The target is quercetin 2,3-dioxygenase.

Target sequence: MTVLETTQSNSSAIAALHKASVVKSGGGYRAEQGSDYEPGVNAETVGSKSLWLGMITLPAGKRTRAHVHEHHETALYMLSGDELELWTGDELQYRDIVRPGDYIFIPANMLHVAVNRGAQPAVFIGSRNEATAQESVVLRPEMDRKVP

Starting antibody Fv, numbered sequentially along each chain: VH: QVQLQQSDAELVKPGASVKISCKASGYDFTRQFLHWVKQKPEQGLEWIGYILAVVNRIKYNEKFKGKATLTADKSSSTAYMQLNSLTSEDSAVYFCKMYSKNYWGQGTTLTVSS VL: DIVMTQSQKFMSTSLGNRVSVTCKASQNVGSVVAWFQQKPGQSPKTLIYSASRRASGVPDRFTGSGSGTDFTLTINNVQSEDLAEYFCQQYDDYPYTFGGGTKLEIK

Predicted starting complex, target first:
Amino acid sequence: MTVLETTQSNSSAIAALHKASVVKSGGGYRAEQGSDYEPGVNAETVGSKSLWLGMITLPAGKRTRAHVHEHHETALYMLSGDELELWTGDELQYRDIVRPGDYIFIPANMLHVAVNRGAQPAVFIGSRNEATAQESVVLRPEMDRKVP
Amino acid sequence: QVQLQQSDAELVKPGASVKISCKASGYDFTRQFLHWVKQKPEQGLEWIGYILAVVNRIKYNEKFKGKATLTADKSSSTAYMQLNSLTSEDSAVYFCKMYSKNYWGQGTTLTVSS
Amino acid sequence: DIVMTQSQKFMSTSLGNRVSVTCKASQNVGSVVAWFQQKPGQSPKTLIYSASRRASGVPDRFTGSGSGTDFTLTINNVQSEDLAEYFCQQYDDYPYTFGGGTKLEIK
């Protein structure tokens, strides 16, 4: 007799010990700022309390609208694509070039625009500490013109 | 330097299938969008679709769904396009390409003839 | 499907001249257009993307312009090696579509 097997067999609460969840890819949507999102891990898919993890795509030749995320931090890893321009700052005065293999950190309330001037989609693995599918996005349309 | 080497020309009968290969060298092809393009002299160029092998994302031109099947073998850095139920309309030169590096394969000529 | 139209199927010019190849989209595609060069017996080569950005290794004499529906590839100081067919392509929306091509002869 194994103690673990007997304990789990005789207690439904222990038999509900949470195993990892494997989420198959599927389903996606266009976010307000203009990127395509394919969630994997979030509150709706696995009951996550704090984490969102998914695929984020900025189509070839497209750019996001200027925006902030009020209530979460964002981390991204660029998986595929050409170069991406990331513009940040209260006046969008900082420009960074992101390439496949690079990481991005965007603090809460940081104004940003992503620009894909390439001929391929820019594909990221993205994460944030706001678990719900709908994120806190505040558009700043008056700032769109600051990015050429 | 990235190089895309395609399989040799094919002469096949109507109704058959063919599998065209595109071997990438000199780069991690799994994180590149690899596109397939059909060229006929009178119809010009047609985009068939792409594959992004690292996450097995495949996009087809709706016109080629059911005609073409895109796959990749990561271990050999080779992409494949299978064309089914061949007719004379499938006779063309087929290219693989990577946009960001300005690389095209040399082309594979397919001739469908009785 | 977005139709890309190159109304000039053939063009002829002399060395050193300037030529413009035009392409019209059936709907607004912003600046999401590429140009390709295909020399006889060869694979295509990307010249321009995003309407006006030169691909790596493309000479400065090739320039692209336009936005919306009307696009132009301009070749300044035409050289003998520019004998080719030129195609535009939109990649704004699926399926990606090409123009019918413009064959440039040099006399």

All structures and judgments about binding here are predictions of the interface, and none was checked by experiment.

## Round 1: heavy 57, light 53 and 92

Heavy Arg57Gly with light Arg53Gln/Asp92Leu made the antibody far less likely to bind than the starting design, by the model. Heavy Arg57 had formed a salt bridge with target Glu38, hydrogen-bonded to Thr57 and rested against Val123. Light Asp92 had paired with target Lys62, while light Arg53 sat near the like-charged target Arg117. The variant could not be placed reliably. Losing the salt bridges may have outweighed any relief from repulsion, and the starting design remained the current lead.

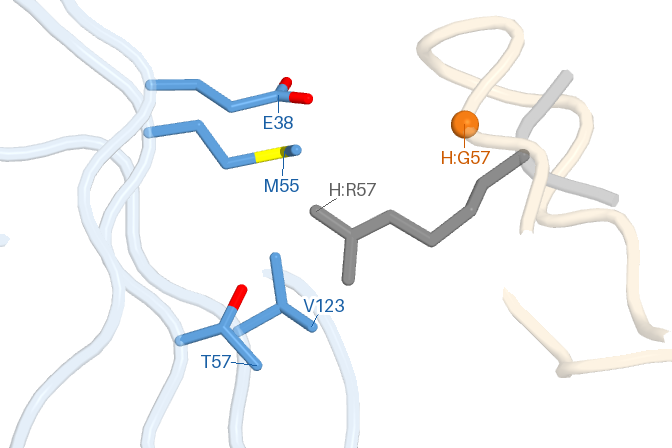
Heavy Arg57Gly, with the old side chain in gray, the new residue in orange and target Glu38, Met55, Thr57 and Val123 in blue. The close-ups each come from a single predicted structure, whose polar contacts are dashed; a bond that most other predictions lack is treated as absent in the text.

## Round 2: heavy 99

The model rated heavy Tyr99Trp less likely to bind than the current lead. In CDR-H3, the tyrosine had only grazed target Ala119 and Gln120, whereas tryptophan pressed against both. Closer contact did not help, perhaps because the larger ring was awkward to fit beside this loop.

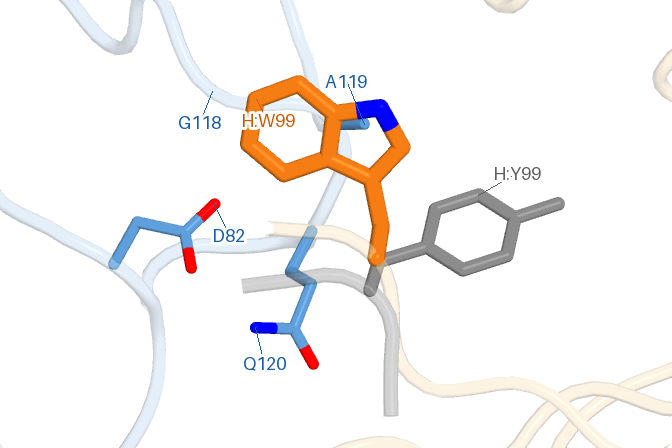
Heavy Tyr99Trp beside target Asp82, Gly118, Ala119 and Gln120.

## Round 3: heavy 33 and 57, light 91

With heavy Phe33Tyr/Arg57Thr and light Tyr91Asn, binding was predicted to be less likely. Heavy Phe33 had covered target Gln120, Pro121 and Val123, and light Tyr91 had lain against target Ala60 and Ala119. No trustworthy complex emerged. Losing the light-chain ring, giving up heavy Arg57's salt bridge or adding a hydroxyl at heavy 33 could each have contributed.

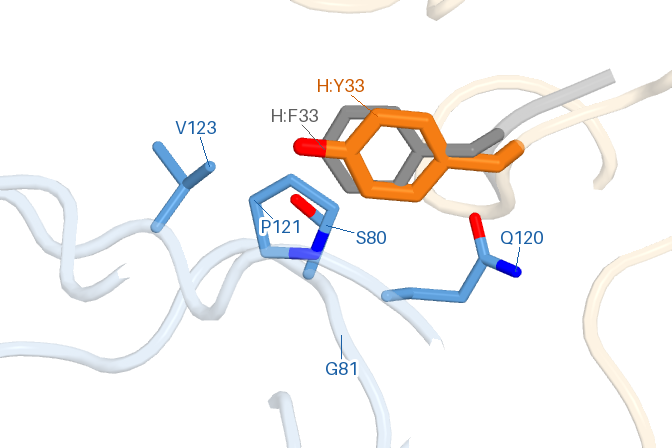
Heavy Phe33Tyr with target Ser80, Gly81, Gln120, Pro121 and Val123.

## Round 4: light 32

Light Val32Asn was more likely to bind, by the model, and became the current lead. The CDR-L1 valine had simply touched target Gly61. Asparagine kept that contact and added a hydrogen bond to the glycine's backbone. A loop glycine leaves its backbone accessible, which probably suited a short amide.

Elsewhere, heavy Phe33 gained contact with target Ser80 and Gly81, and heavy Tyr50 with target Pro121. Light Ser50 lost its hydrogen bond to the backbone of target Arg117.

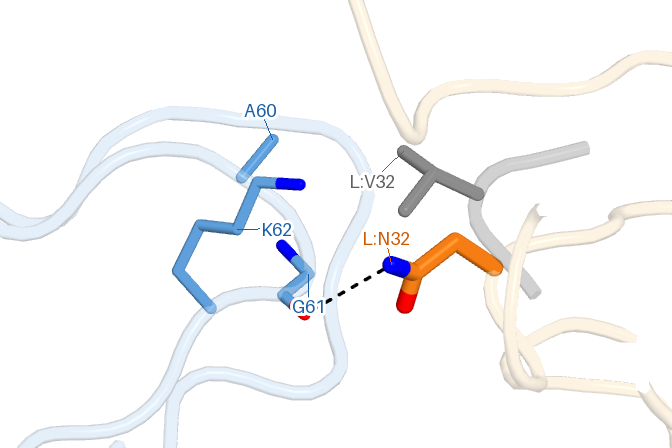
Light Val32Asn next to target Ala60, Gly61 and Lys62.

## Round 5: heavy 50, light 91

Pairing heavy Tyr50Asp with light Tyr91Arg left the design far less likely to bind in the prediction. In the current lead, heavy Tyr50 leaned on target Pro121. Light Tyr91 lay between target Ala60 and Gly61 on one side and Arg117 to Ala119 on the other, hydrogen-bonding to the Arg117 backbone. The variant had no dependable placement. Charges were plausibly poor substitutes for rings here, especially an arginine near target Arg117.

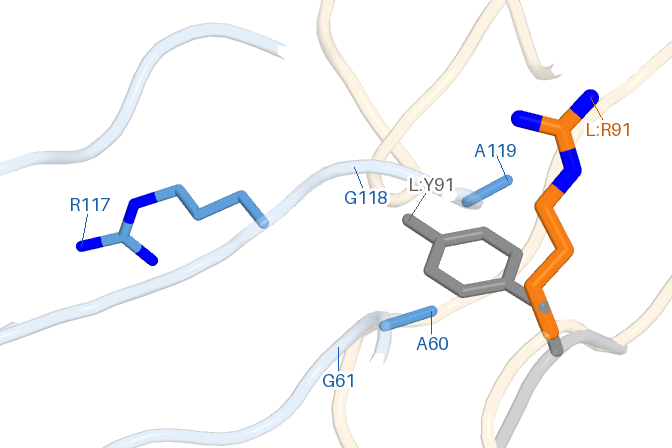
Light Tyr91Arg, laid onto the earlier design's pose, with target Ala60, Gly61 and Arg117 to Ala119.

## Round 6: heavy 50, light 32

Heavy Tyr50Leu plus light Asn32Arg also came out far less likely to bind, according to the model. These changes removed the ring against target Pro121 and the amide bonded to target Gly61. Arginine may have been too long for that backbone contact, but the complex was too uncertain to tell, and the leucine could equally have been responsible.

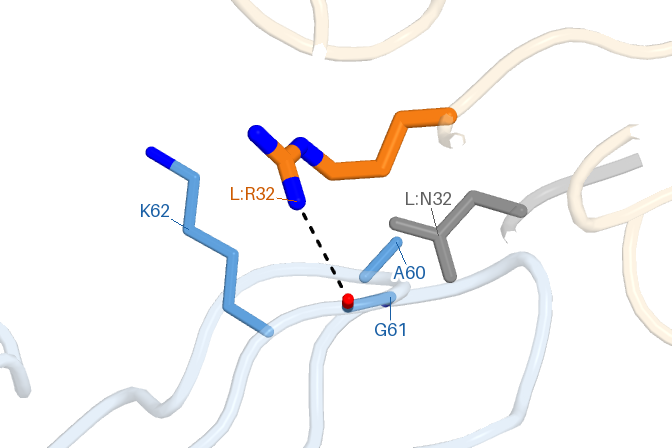
Light Asn32Arg near target Ala60, Gly61 and Lys62.

## Round 7: heavy 50 and 99, light 91

For heavy Tyr50Asp/Tyr99Gly with light Tyr91Arg, the model judged binding far less likely than for the current lead. This repeated the round 5 changes and also removed heavy Tyr99's ring from target Ala119. Again no convincing arrangement was found. Since the other two changes had already fared badly together, the round said little about the glycine.

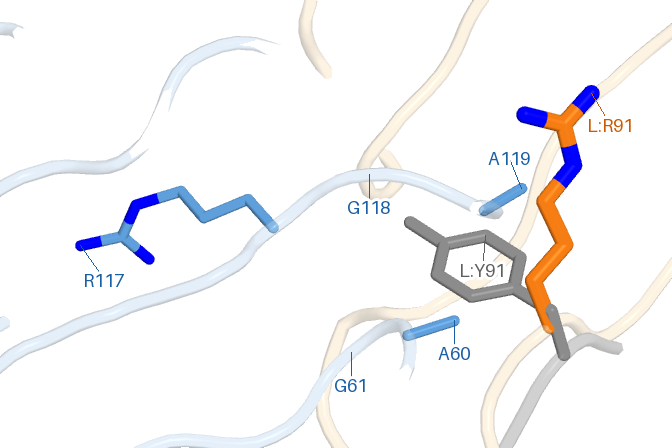
Light Tyr91Arg superimposed on the earlier design's pose, among target Ala60, Gly61 and Arg117 to Ala119.

## Round 8: heavy 54

Heavy Val54Ile was about as likely to bind as the current lead, by the model, and was not kept. Both side chains at this CDR-H2 position met target Leu79, so the extra carbon apparently added little. Light Tyr49 also lost a contact with target Arg117.

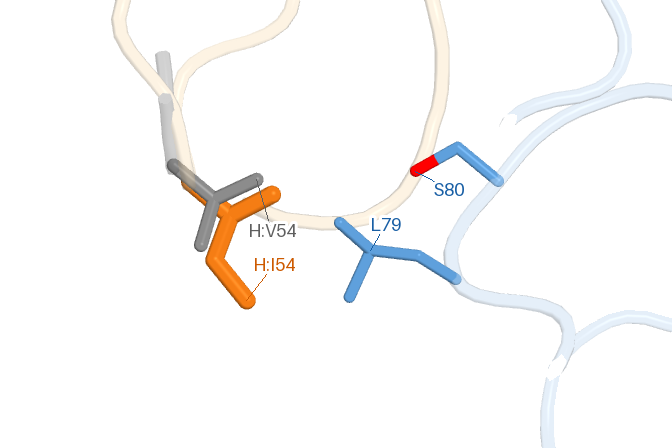
Heavy Val54Ile beside target Leu79 and Ser80.

## Round 9: heavy 57, light 55

Heavy Arg57Met together with light Ala55Leu gave a design predicted to be more likely to bind, and both changes were carried forward. The CDR-H2 arginine's salt bridge to target Glu38 and hydrogen bond to Thr57 gave way to methionine contacts with target Met55 and Val123. A flexible nonpolar side chain may have suited these strand residues better than a charge that is costly to strip of water.

Light 55 had no consistent target contact before or after, although an indirect contribution could not be excluded. Light Tyr49 shifted from target Arg117 to Ala119, and heavy Phe33 lost touch with target Ser80 and Gly81.

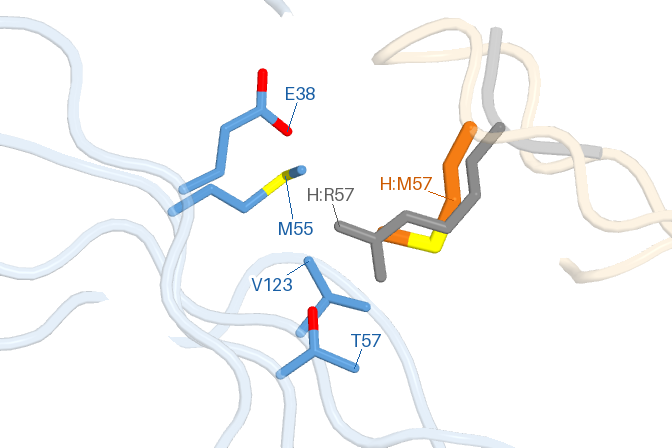
Heavy Arg57Met with target Glu38, Met55, Thr57 and Val123.

## Round 10: heavy 31 and 57, light 31

After heavy Arg31Asn/Met57Arg and light Ser31Lys, the modelled antibody was far less likely to bind. Heavy Arg31 in CDR-H1 had hydrogen-bonded to target Tyr77, lain along Leu79 and made a backbone hydrogen bond to Ser80. Asparagine only skimmed that area. The restored heavy Arg57 regained target Glu38 and Thr57 at the expense of methionine's nonpolar contacts, and light 31 remained disengaged.

Heavy Tyr50, heavy Leu52 and light Tyr49 also lost their respective contacts with target Pro121, Val123 and Ala119. Both heavy changes plausibly contributed to the drop.

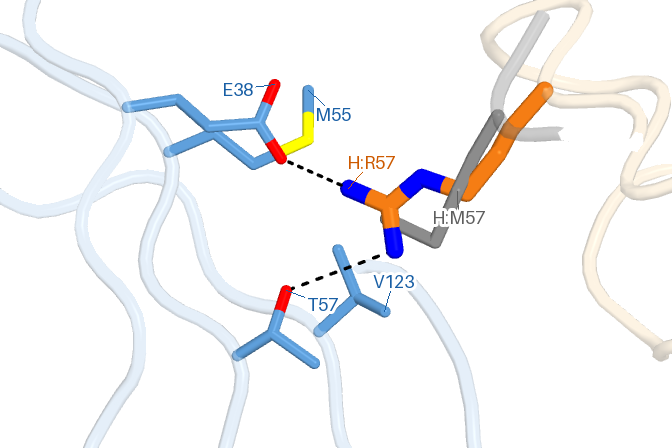
Heavy Met57Arg with target Glu38, Met55, Thr57 and Val123.

## Round 11: heavy 99, light 49 and 91

The model found heavy Tyr99Trp with light Tyr49Phe/Tyr91Val far less likely to bind. All three tyrosines, including the framework residue at light 49, had clustered around target Ala119, and light Tyr91 also reached target Ala60. The new contacts could not be established. Tryptophan had already hurt on its own, and valine was probably too short to span both target loops.

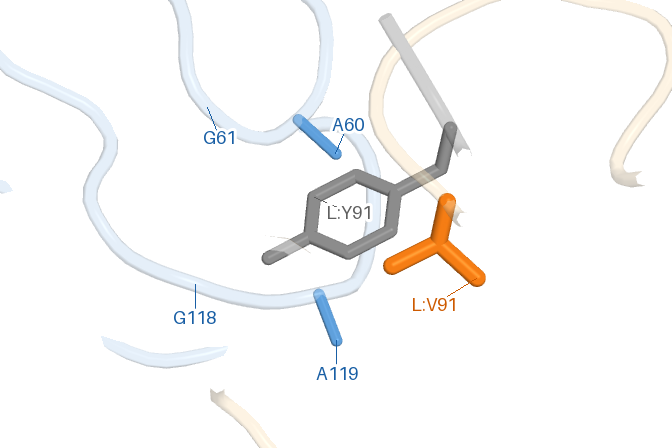
Light Tyr91Val near target Ala60, Gly61, Gly118 and Ala119.

## Round 12: heavy 28 and 99, light 29

Heavy Asp28Asn/Tyr99Gly with light Val29Ile made binding more likely, by the model, and all three changes entered the current lead. Heavy 99 traded its ring contact with target Ala119 for a backbone hydrogen bond to Gln120, while light Tyr49 picked up target Gly118. Removing the side chain may have let the CDR-H3 backbone approach the target, which would fit tryptophan's poor showing. Heavy 28 and light 29 had no lasting target contact in either form, but the glycine was never tested alone and cannot take sole credit.

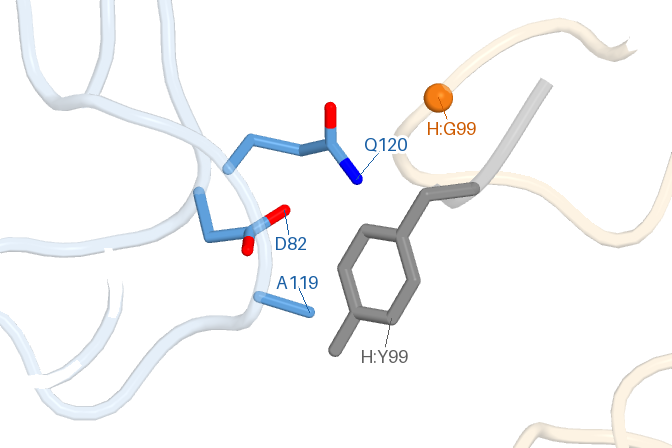
Heavy Tyr99Gly beside target Asp82, Ala119 and Gln120.

## Round 13: heavy 34 and 54

Heavy Leu34Met/Val54Ile left the predicted likelihood of binding essentially unchanged, so the current lead stayed. Neither residue at heavy 34 engaged the target consistently, and isoleucine at heavy 54 again met target Leu79 just as valine had.

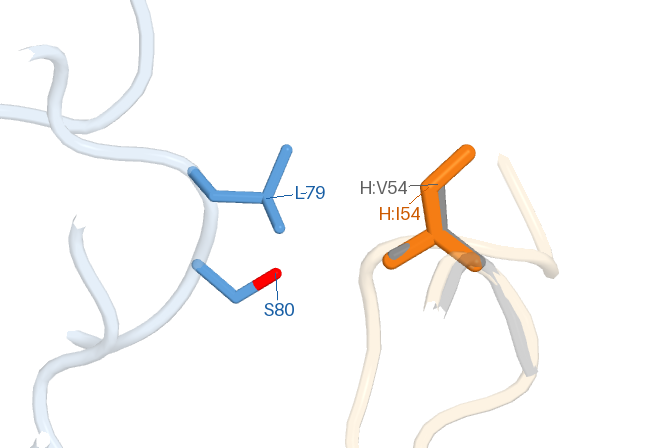
Heavy Val54Ile next to target Leu79 and Ser80.

## Round 14: heavy 57, light 91

Combining heavy Met57Ala with light Tyr91Asp produced a variant the model considered far less likely to bind. Methionine had covered target Met55 and Val123, and tyrosine target Ala60 and Ala119. No reliable structure resulted. Presumably alanine could not reach its patch, and aspartate brought a charge to a largely nonpolar spot.

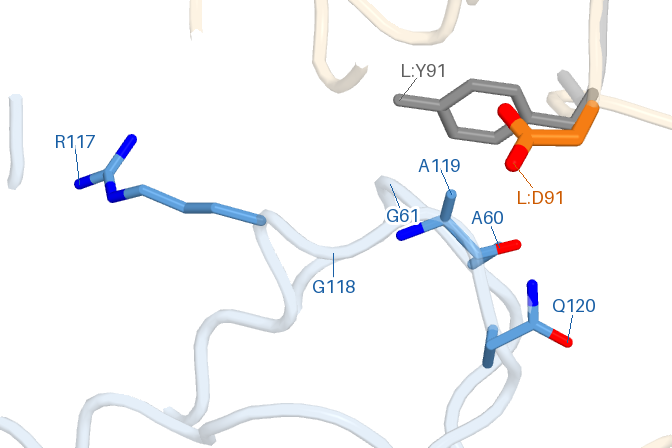
Light Tyr91Asp, laid onto the earlier design's pose, with target Ala60, Gly61 and Arg117 to Gln120.

## The final design

The best design came from round 12 and carried heavy Asp28Asn/Arg57Met/Tyr99Gly and light Val29Ile/Val32Asn/Ala55Leu. By the model it was far more likely to bind than the start, although its interface was predicted with only moderate confidence.

Final sequence: VH: QVQLQQSDAELVKPGASVKISCKASGYNFTRQFLHWVKQKPEQGLEWIGYILAVVNMIKYNEKFKGKATLTADKSSSTAYMQLNSLTSEDSAVYFCKMGSKNYWGQGTTLTVSS VL: DIVMTQSQKFMSTSLGNRVSVTCKASQNIGSNVAWFQQKPGQSPKTLIYSASRRLSGVPDRFTGSGSGTDFTLTINNVQSEDLAEYFCQQYDDYPYTFGGGTKLEIK

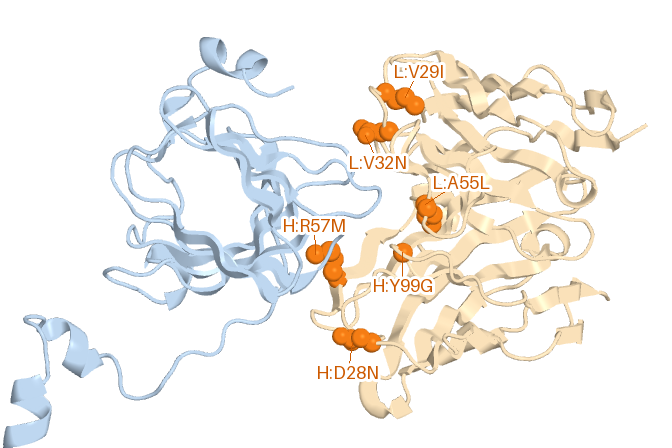
The whole final complex, with the target in pale blue, the antibody in pale orange and side chains that differ from the start as orange spheres.

The predictions favored a short amide at light 32 for the backbone of target Gly61, the only gain traced to a single change. In combination with other changes, they favored methionine at heavy 57 against target Met55 and Val123, and glycine at heavy 99 beside target Gln120. Valine and isoleucine served equally at heavy 54 against target Leu79.

The preferred designs also kept light Tyr91 between target Ala60 and Ala119, heavy Phe33 and Tyr50 around target Pro121, heavy Arg31 at target Tyr77, and light Asp92 opposite target Lys62. These were only ever replaced alongside other residues, so their individual importance is inferred. The predictions argued against tryptophan at heavy 99 and, less directly, against a short side chain at heavy 57, arginine at light 32, or trading the rings at heavy 50 and light 91 for charged or smaller residues.